# Fitting a helical minibinder to a DUF4157 protein

An oily protein surface with charges around its edge sets a binder two tasks: cover the exposed hydrocarbon, and avoid stranding polar groups that would otherwise face water. That is the problem at this site on a DUF4157 domain-containing protein from Chloroflexota, where tryptophans and methionines lie among arginines.

Target sequence: MAMPLFFSKMTRRNLYSWEQQEAETVFSASIEYQRVIVHEGVRWTNVVDDWSRRMRFVPARPQNQQNAIAIGFHCYFPICLPTICLSGNNEFRLSMGWLIHELVHVWQFQSMGWNYLPRALMTHIREGDDVYNYGGQANLEKSRSDGIRLKDYNLEQQAAIIQDAYLNRSDVYCDSVWDAFIADVS

The starting binder has 90 residues and meets the target with two helices: KKKKKKKKKKKKKILKKKAKKIKKFFRKVGRKSLKKEMKEEGAEDDLEEELEFFDEFLDIFFDRASGNLAPYLKLMEKYMKALKEEEEEE

The two are predicted to dock like this:
């Protein structure tokens, strides 16, 4: 009888003030933060991923893998995100990075409307798990010097790049490629 | 001008019909999968609300974003056929 104890109760909330403050360091005023709704403890997002994997004939989702989906201003997470800010905590920072990833899809929705959803999802289905692969920091540096910008990547790569930029940026070295790509969503 | 506009309108209607058929199939399969998983996890109390979220996702994907589905309809039909064949083997 452990299954109900491992699943969060479904909740619905606005961004916490500290979540918005963190997101503002990435997106500045480019997102209408007051419209964002965070849904936690939903199960349908993992079912959609399982369904996607069957369509691609790939192995079933690992038991501990959790999948989030952003639909318009709604971000659906299968677990509860941290309720308080724990500066310096790796698990907290990674969870905030995950929220940043989904907020990139909110940003995409604001600029292209509902068409972002089939583009991102169908590209993911066609490419599989490799859809997020942008080639790492070295490739971003080369691409940036060649005039490539965030919008030249596919929608899932864009989210992965900005998530990693949030996770890897430095207060000391403000001229990194990470800062350059963050400027593309600001 | 009139011929091109009329041809474009007819093509759009055919694509909407195809998308509706594909949506109905994936709604059926996805709802079945969600019911099964939630029953196995003992989470049936939340089932109706979860089905509403799933239905809304499909409505948005197929109805609200329909103008951008044309490039993907052939791929979706391929997957629909594969899932039907897998279901028949069971």
């Amino acid at each position: 009888m452990a299954m109900p104890l491992f699943f969060s109760k479904m909740t619905r909330r606005n961004l916490y003030s500290w979540e918005q403050q963190e997101a503002e360091t990435v997106f500045s005023a480019s997102i209408e933060y007051q419209r964002v709704i965070v849904h936690e403890g939903v199960r349908w997002t993992n079912v959609v991923d399982d369904w996607s994997r069957r369509m691609r004939f790939v192995p079933a989702r690992p038991q501990n893998q959790q999948n989030a989906i952003a639909i318009g201003f709604h971000c659906y997470f299968p677990i509860c995100l941290p309720t308080i800010c724990l500066s310096g905590n790796n698990e907290f920072r990674l969870s905030m990075g995950w929220l940043i990833h989904e907020l990139v899809h909110v940003w995409q929705f604001q600029s292209m409307g509902w068409n972002y959803l089939p583009r991102a999802l169908m590209t993911h289905i066609r490419e599989g798990d490799d859809v997020y692969n942008y080639g790492g920091q070295a490739n971003l540096e080369k691409s940036r010097s060649d005039g490539i910008r965030l919008k030249d990547y596919n929608l899932e790569q864009q989210a992965a790049i900005i998530q990693d930029a949030y996770l890897n940026r430095s207060d000391v070295y403000c001229d990194s490629v990470w800062d350059a790509f963050i400027a593309d969503v600001s | 001008k009139k011929k091109k506009k009329k041809k474009k309108k007819k093509k759009k209607k055919i694509l909407k019909k195809k998308a509706k058929k594909i949506k109905k199939f994936f709604r059926k399969v996805g709802r079945k999968s969600l019911k099964k998983e939630m029953k196995e996890e003992g989470a049936e109390d939340d089932l109706e609300e979860e089905l509403e979220f799933f239905d809304e996702f499909l409505d948005i994907f197929f109805d609200r974003a329909s103008g951008n589905l044309a490039p993907y309809l052939k791929l979706m039909e391929k997957y629909m056929k594969a899932l039907k064949e897998e279901e028949e083997e069971e």

Every structure and binding outcome here comes from computer prediction, not from experiment. Each mutant changes the binder and is compared with the incumbent, the best design so far.

## Isoleucine in place of Glu41, glycine in place of Tyr72

How does one change in each helix fare?

Prediction: The mutant is disfavored by the calculation. In the first helix, Glu41 forms a salt bridge with the target's Arg43, whereas isoleucine makes only nonpolar contact with that arginine and Phe7. In the second, Tyr72 covers the target's Met122, which glycine hardly reaches. Either loss could be responsible.

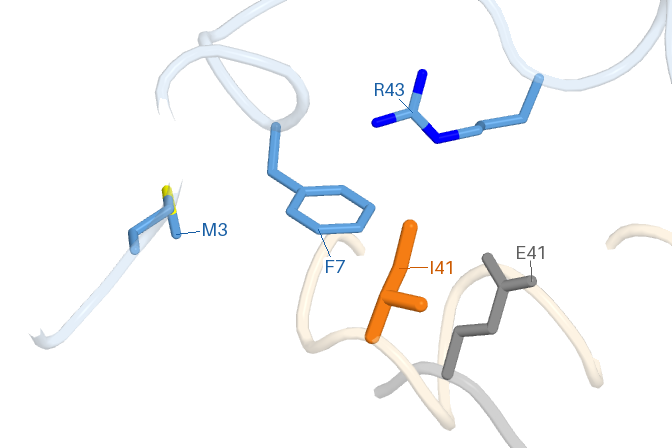
Isoleucine in place of Glu41, with the old side chain gray, the new one orange, and the target's Met3, Phe7 and Arg43 blue. Only one of the repeated predictions is pictured each time, with dashes for its possible hydrogen bonds; the discussion ignores those that don't recur across predictions.

## Phenylalanine in place of Glu50, tyrosine in place of Phe53, lysine in place of Leu75

What do these second-helix changes do?

Prediction: A much weaker binder is expected, with no reliable placement on the target. Glu50 hydrogen-bonds to the backbone of the target's Arg43 and Trp44, which a phenyl ring cannot do. The other changes add polarity where Phe53 meets the target's Met10, Val42, Trp44 and Tyr76, and where Leu75 meets its Met122. All three may contribute.

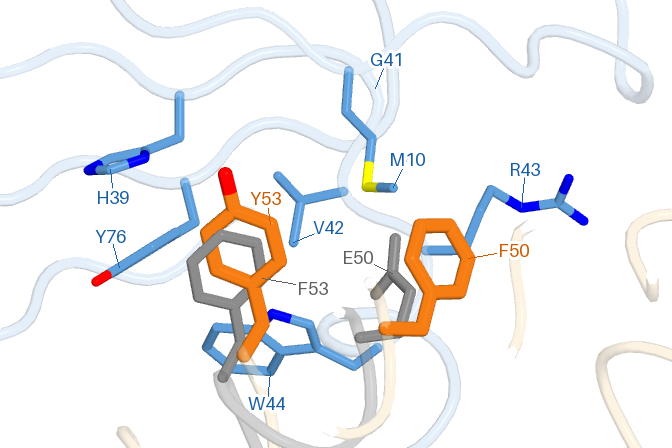
Phenylalanine in place of Glu50 and tyrosine in place of Phe53, with target residues including Met10, Arg43, Trp44 and Tyr76.

## Arginine in place of Met38, glutamate in place of Arg64

What comes of adding a charge to the first helix and reversing one in the second?

Prediction: The calculation rates the two designs about equally. Met38 rests against the target's Arg43, while arginine only grazes it and the binder shifts position. Glu64 touches the target's Trp114 just as arginine does, suggesting that this contact needs no particular charge.

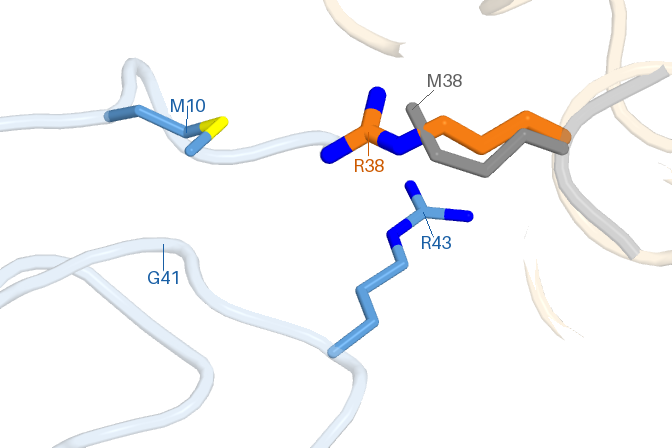
Arginine in place of Met38 near the target's Met10, Gly41 and Arg43, with the old binder superimposed on the new pose.

## Arginine in place of Met38, leucine in place of Asn68

How does the same arginine do with a different partner?

Prediction: Expected binding is essentially unchanged. Arg38 now hydrogen-bonds to the backbone of the target's Gly41. In the second helix, Leu68 gives up asparagine's bond to the backbone of the target's Asn115 but lies against that residue and Pro118. The gains and losses may cancel.

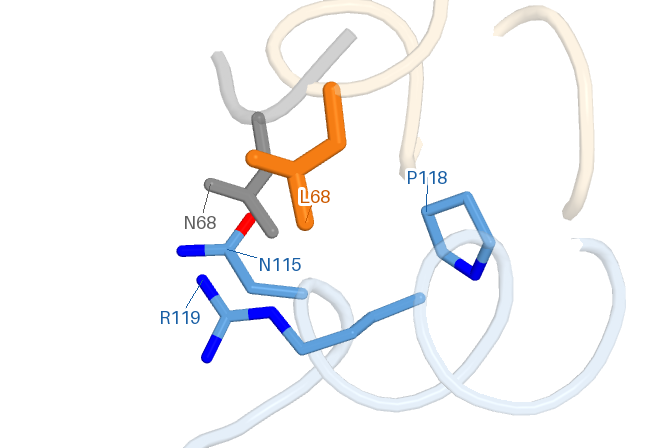
Leucine in place of Asn68, beside the target's Asn115, Pro118 and Arg119.

## Arginine in place of Glu50, leucine in place of Phe54

What follows from changing neighboring turns of the second helix?

Prediction: The mutant is strongly disfavored, and its position on the target is uncertain. Arginine cannot accept Glu50's backbone hydrogen bonds, and it brings positive charge toward the target's Arg43. Leucine also offers less surface than Phe54 to the target's Val48.

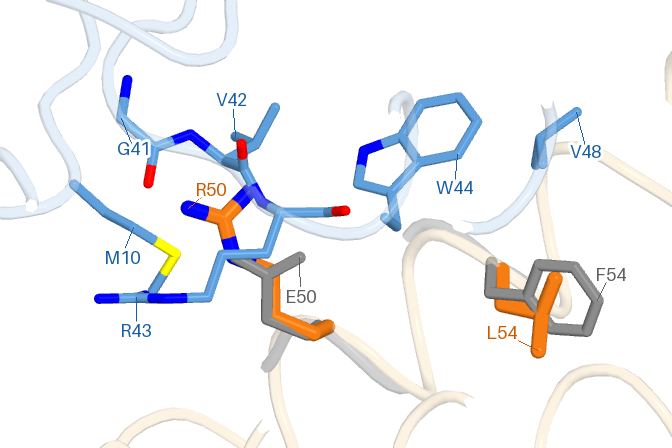
Arginine in place of Glu50 and leucine in place of Phe54, overlaid on the earlier pose with target residues including Arg43, Trp44 and Val48.

## Arginine in place of Leu34, phenylalanine in place of Tyr79

What is the effect of adding a charge and removing a hydroxyl?

Prediction: Binding is expected to be far weaker, and no trustworthy complex emerges. Leu34, in the first helix, nestles against the target's Trp44 and Val47, an awkward setting for a charge. The second-helix change keeps a ring where Tyr79 meets the target's Met55, so arginine is the likelier cause, though it is not tested alone.

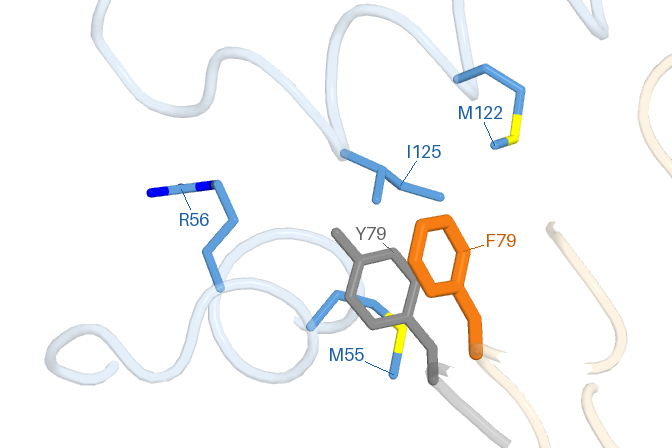
Phenylalanine in place of Tyr79, with the target's Met55, Arg56, Met122 and Ile125.

## Methionine in place of Glu37, phenylalanine in place of Met38, tyrosine in place of Phe61

How does the calculation judge this trio?

Prediction: It strongly disfavors the mutant and cannot dock it convincingly. In the first helix, Met37 removes a repulsion from the target's Asp50 but also a salt bridge to its Arg61, and Phe38 adds bulk near its Arg43. In the second, Phe61 sits among the target's Leu117, Pro118, Leu121 and Met122, where a hydroxyl might lack a partner.

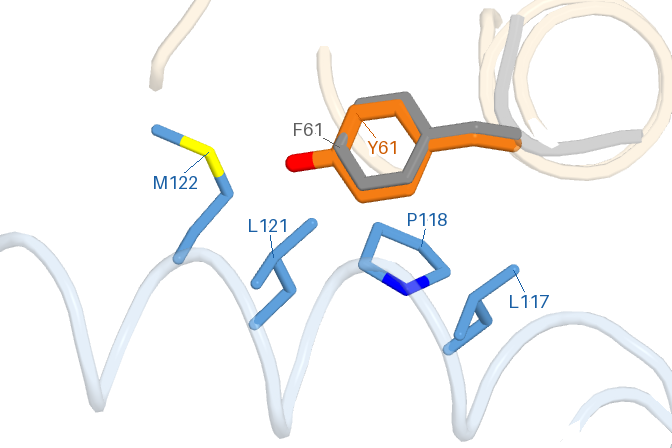
Tyrosine in place of Phe61, overlaid on the earlier pose beside the target's Leu117, Pro118, Leu121 and Met122.

## Asparagine in place of Glu50, isoleucine in place of Glu56

What happens when the second helix has two fewer acids?

Prediction: The mutant is expected to be a far weaker binder, with no dependable pose. Glu56 only brushes the target's Tyr76, so suspicion falls on position 50. Asparagine is neutral and shorter than glutamate, and may not reach the target's backbone at Arg43 and Trp44.

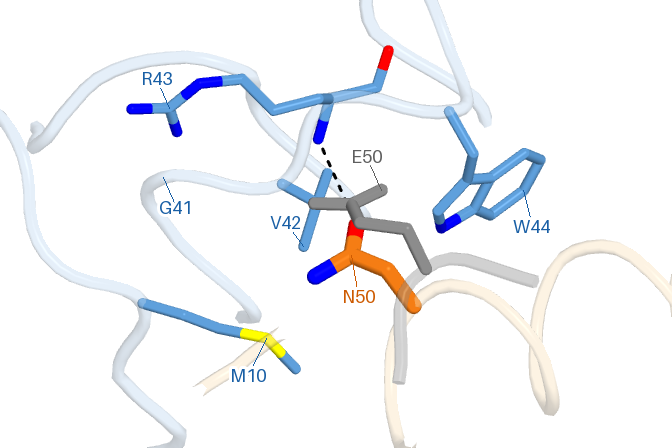
Asparagine in place of Glu50, with the target's Met10, Gly41, Val42, Arg43 and Trp44.

## Aspartate in place of Ser33

What does another acid in the first helix do?

Prediction: The calculation favors it. Serine scarcely touches the target's Val47, whereas aspartate hydrogen-bonds to its Trp51 and forms a salt bridge with its Arg54. This lone change earns the credit, probably because a carboxylate suits both the indole NH and the positive charge. The mutant becomes the incumbent.

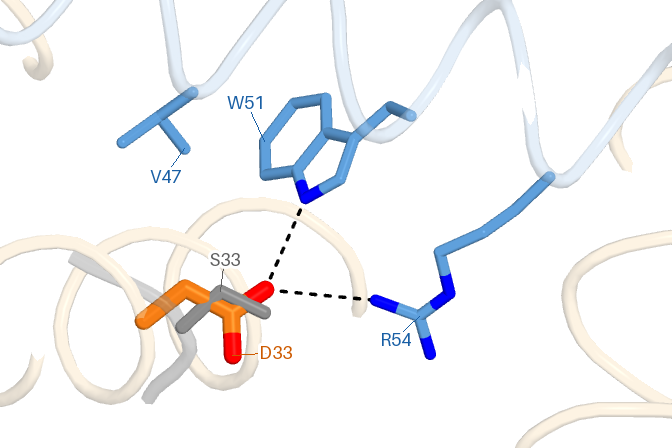
Aspartate in place of Ser33, with the target's Val47, Trp51 and Arg54.

## Methionine in place of Phe26, valine in place of Glu41, lysine in place of Glu50

How do these changes across both helices compare with the incumbent?

Prediction: They are heavily disfavored, leaving the binding geometry unresolved. The mutant gives up Phe26's ring against the target's Trp51 and Met55, along with Glu41's salt bridge to its Arg43. Lysine cannot accept Glu50's backbone hydrogen bonds either, so there are several plausible causes.

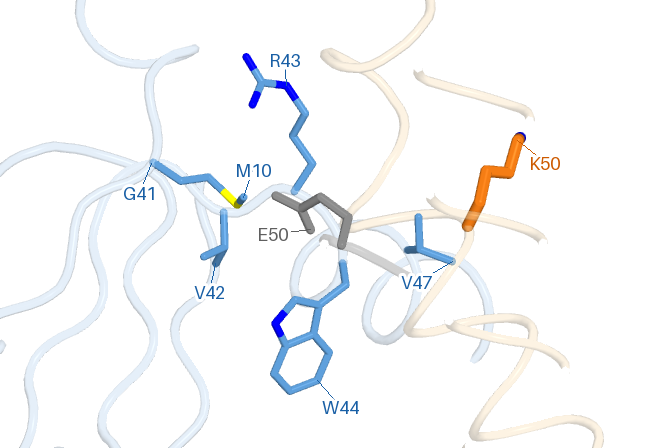
Lysine in place of Glu50, overlaid on the earlier pose with target residues including Val42, Arg43 and Trp44.

## Tyrosine in place of Glu49, tryptophan in place of Ile60

What do two more aromatic rings on the second helix bring?

Prediction: Much weaker binding is expected, and the mutant finds no convincing placement. Glu49 lies against the target's Met10, and Ile60 against its Trp114. The larger side chains may crowd these spots, but the contacts do not settle the cause.

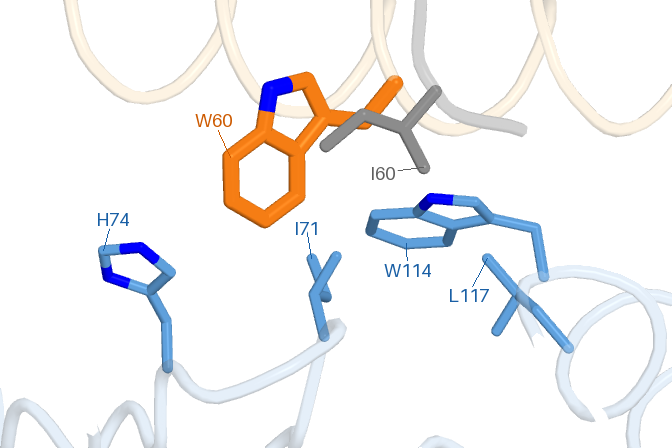
Tryptophan in place of Ile60, with the target's Ile71, His74, Trp114 and Leu117.

## Proline in place of Val29, methionine in place of Phe53

How does a rigid residue in the first helix combine with a flexible one in the second?

Prediction: The mutant is expected to be a stronger binder. Val29 hardly meets the target's Trp51, while proline settles against it. Met53 keeps phenylalanine's contacts with the target's Met10, Val42, Trp44 and Tyr76, though not His39. Proline often strains a helix, but its ring may suit the tryptophan face. Neither change is isolated, and both carry forward.

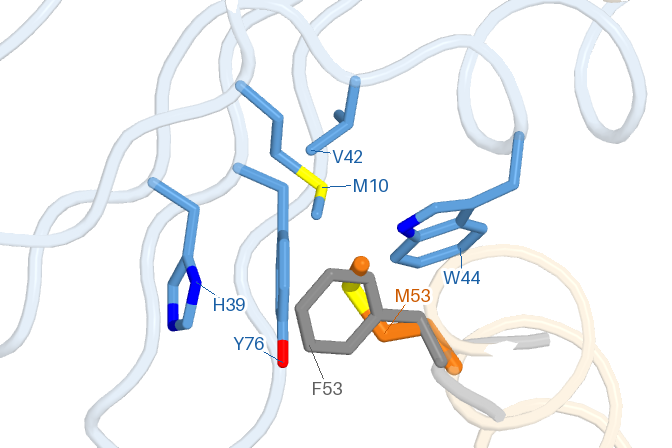
Methionine in place of Phe53, among the target's Met10, His39, Val42, Trp44 and Tyr76.

## Glutamine in place of Leu34, alanine in place of Glu37, aspartate in place of Glu50

What results from two first-helix changes and a shorter acid in the second?

Prediction: The calculation strongly disfavors the mutant and gives no credible complex. Ala37 removes the charge near the target's Asp50, but Gln34 puts a polar group where leucine meets its Trp44 and Val47. The binder's new aspartate keeps glutamate's charge yet may fall short of the target backbone.

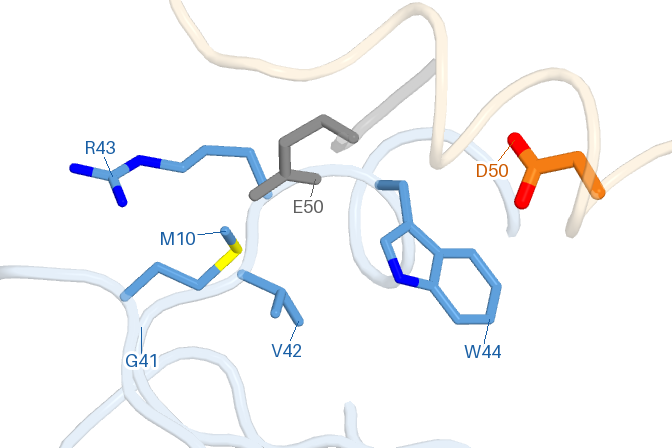
Aspartate in place of Glu50, overlaid on the earlier pose with target residues including Met10, Arg43 and Trp44.

## Alanine in place of Gly30, lysine in place of Arg64, alanine in place of Asn68

What do these modest changes add up to?

Prediction: The mutant is favored by the calculation. In the first helix, Ala30 reaches the target's Trp51, which glycine only skims. In the second, Lys64 maintains contact with the target's Trp114, and Ala68 touches its Pro118 as well as Asn115. Alanine also tends to stabilize helices. The credit cannot be divided, and all three changes join the incumbent.

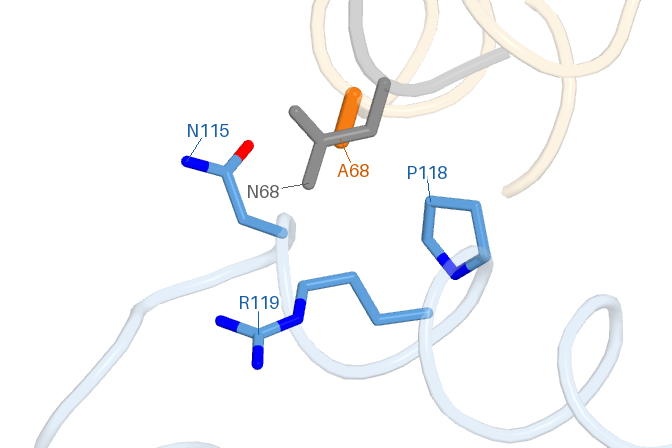
Alanine in place of Asn68, beside the target's Asn115, Pro118 and Arg119.

## Glutamate in place of Asp46, glutamine in place of Glu50, tyrosine in place of Phe54

How do three close chemical relatives fare in the second helix?

Prediction: A weaker binder is expected. Gln50 retains the bonds to the target's backbone at Arg43 and Trp44 and adds one at Gly41. Glu46 gains a bond to the backbone of the target's Met10, and Tyr54 keeps phenylalanine's contacts with its Trp44 and Val48. The binder's Glu86 loses touch with the target's Phe57, but the contacts do little to explain the decline. The lost charge at position 50 may matter.

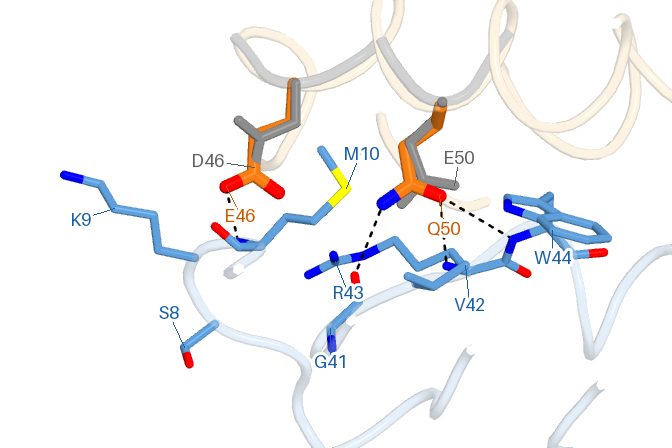
Glutamine in place of Glu50 and glutamate in place of Asp46, with target residues including Lys9, Met10, Gly41, Arg43 and Trp44.

## What this target wants

The best design carries Pro29, Ala30, Asp33, Met53, Lys64 and Ala68. It is predicted to bind far better than the starting design, with a confidently modelled interface.

Final sequence: KKKKKKKKKKKKKILKKKAKKIKKFFRKPARKDLKKEMKEEGAEDDLEEELEMFDEFLDIFFDKASGALAPYLKLMEKYMKALKEEEEEE

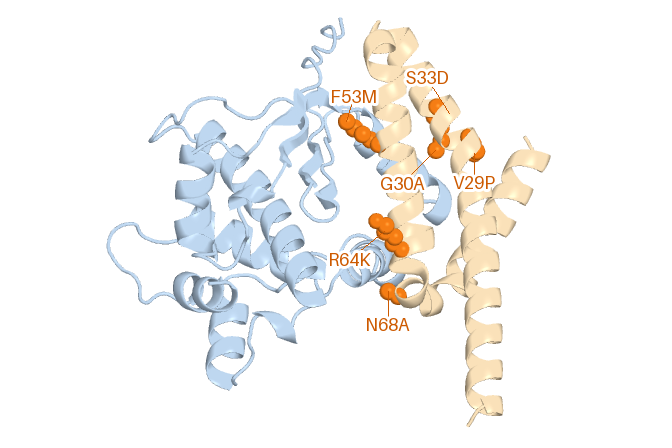
The final complex, with the target pale blue, the binder pale orange, and side chains that differ from the start as orange spheres.

The predictions favor glutamate at binder position 50, where it accepts hydrogen bonds from the target's backbone at the start of a helix, at Arg43 and Trp44. Every mutant replacing it is disfavored, although each has other changes too. Only the glutamine mutant keeps a credible pose, suggesting that both reach and charge matter.

Around the target's Trp51, they favor Phe26, compact Pro29 and Ala30, and Asp33 on the binder. The aspartate's hydrogen bond persists in the final model, though its salt bridge does not.

The favored designs also keep a nonpolar core. The binder's Leu34, Met53, Phe54 and Phe57 surround the target's Trp44, while its Phe61 and Tyr72 cover the target's Met122, and its Glu41 pairs with the target's Arg43. Binder positions 38, 64 and 68 appear more tolerant. On the evidence of combined changes, the predictions argue against polar groups at 34, added hydroxyls on the core phenylalanines, and large rings at 49 and 60.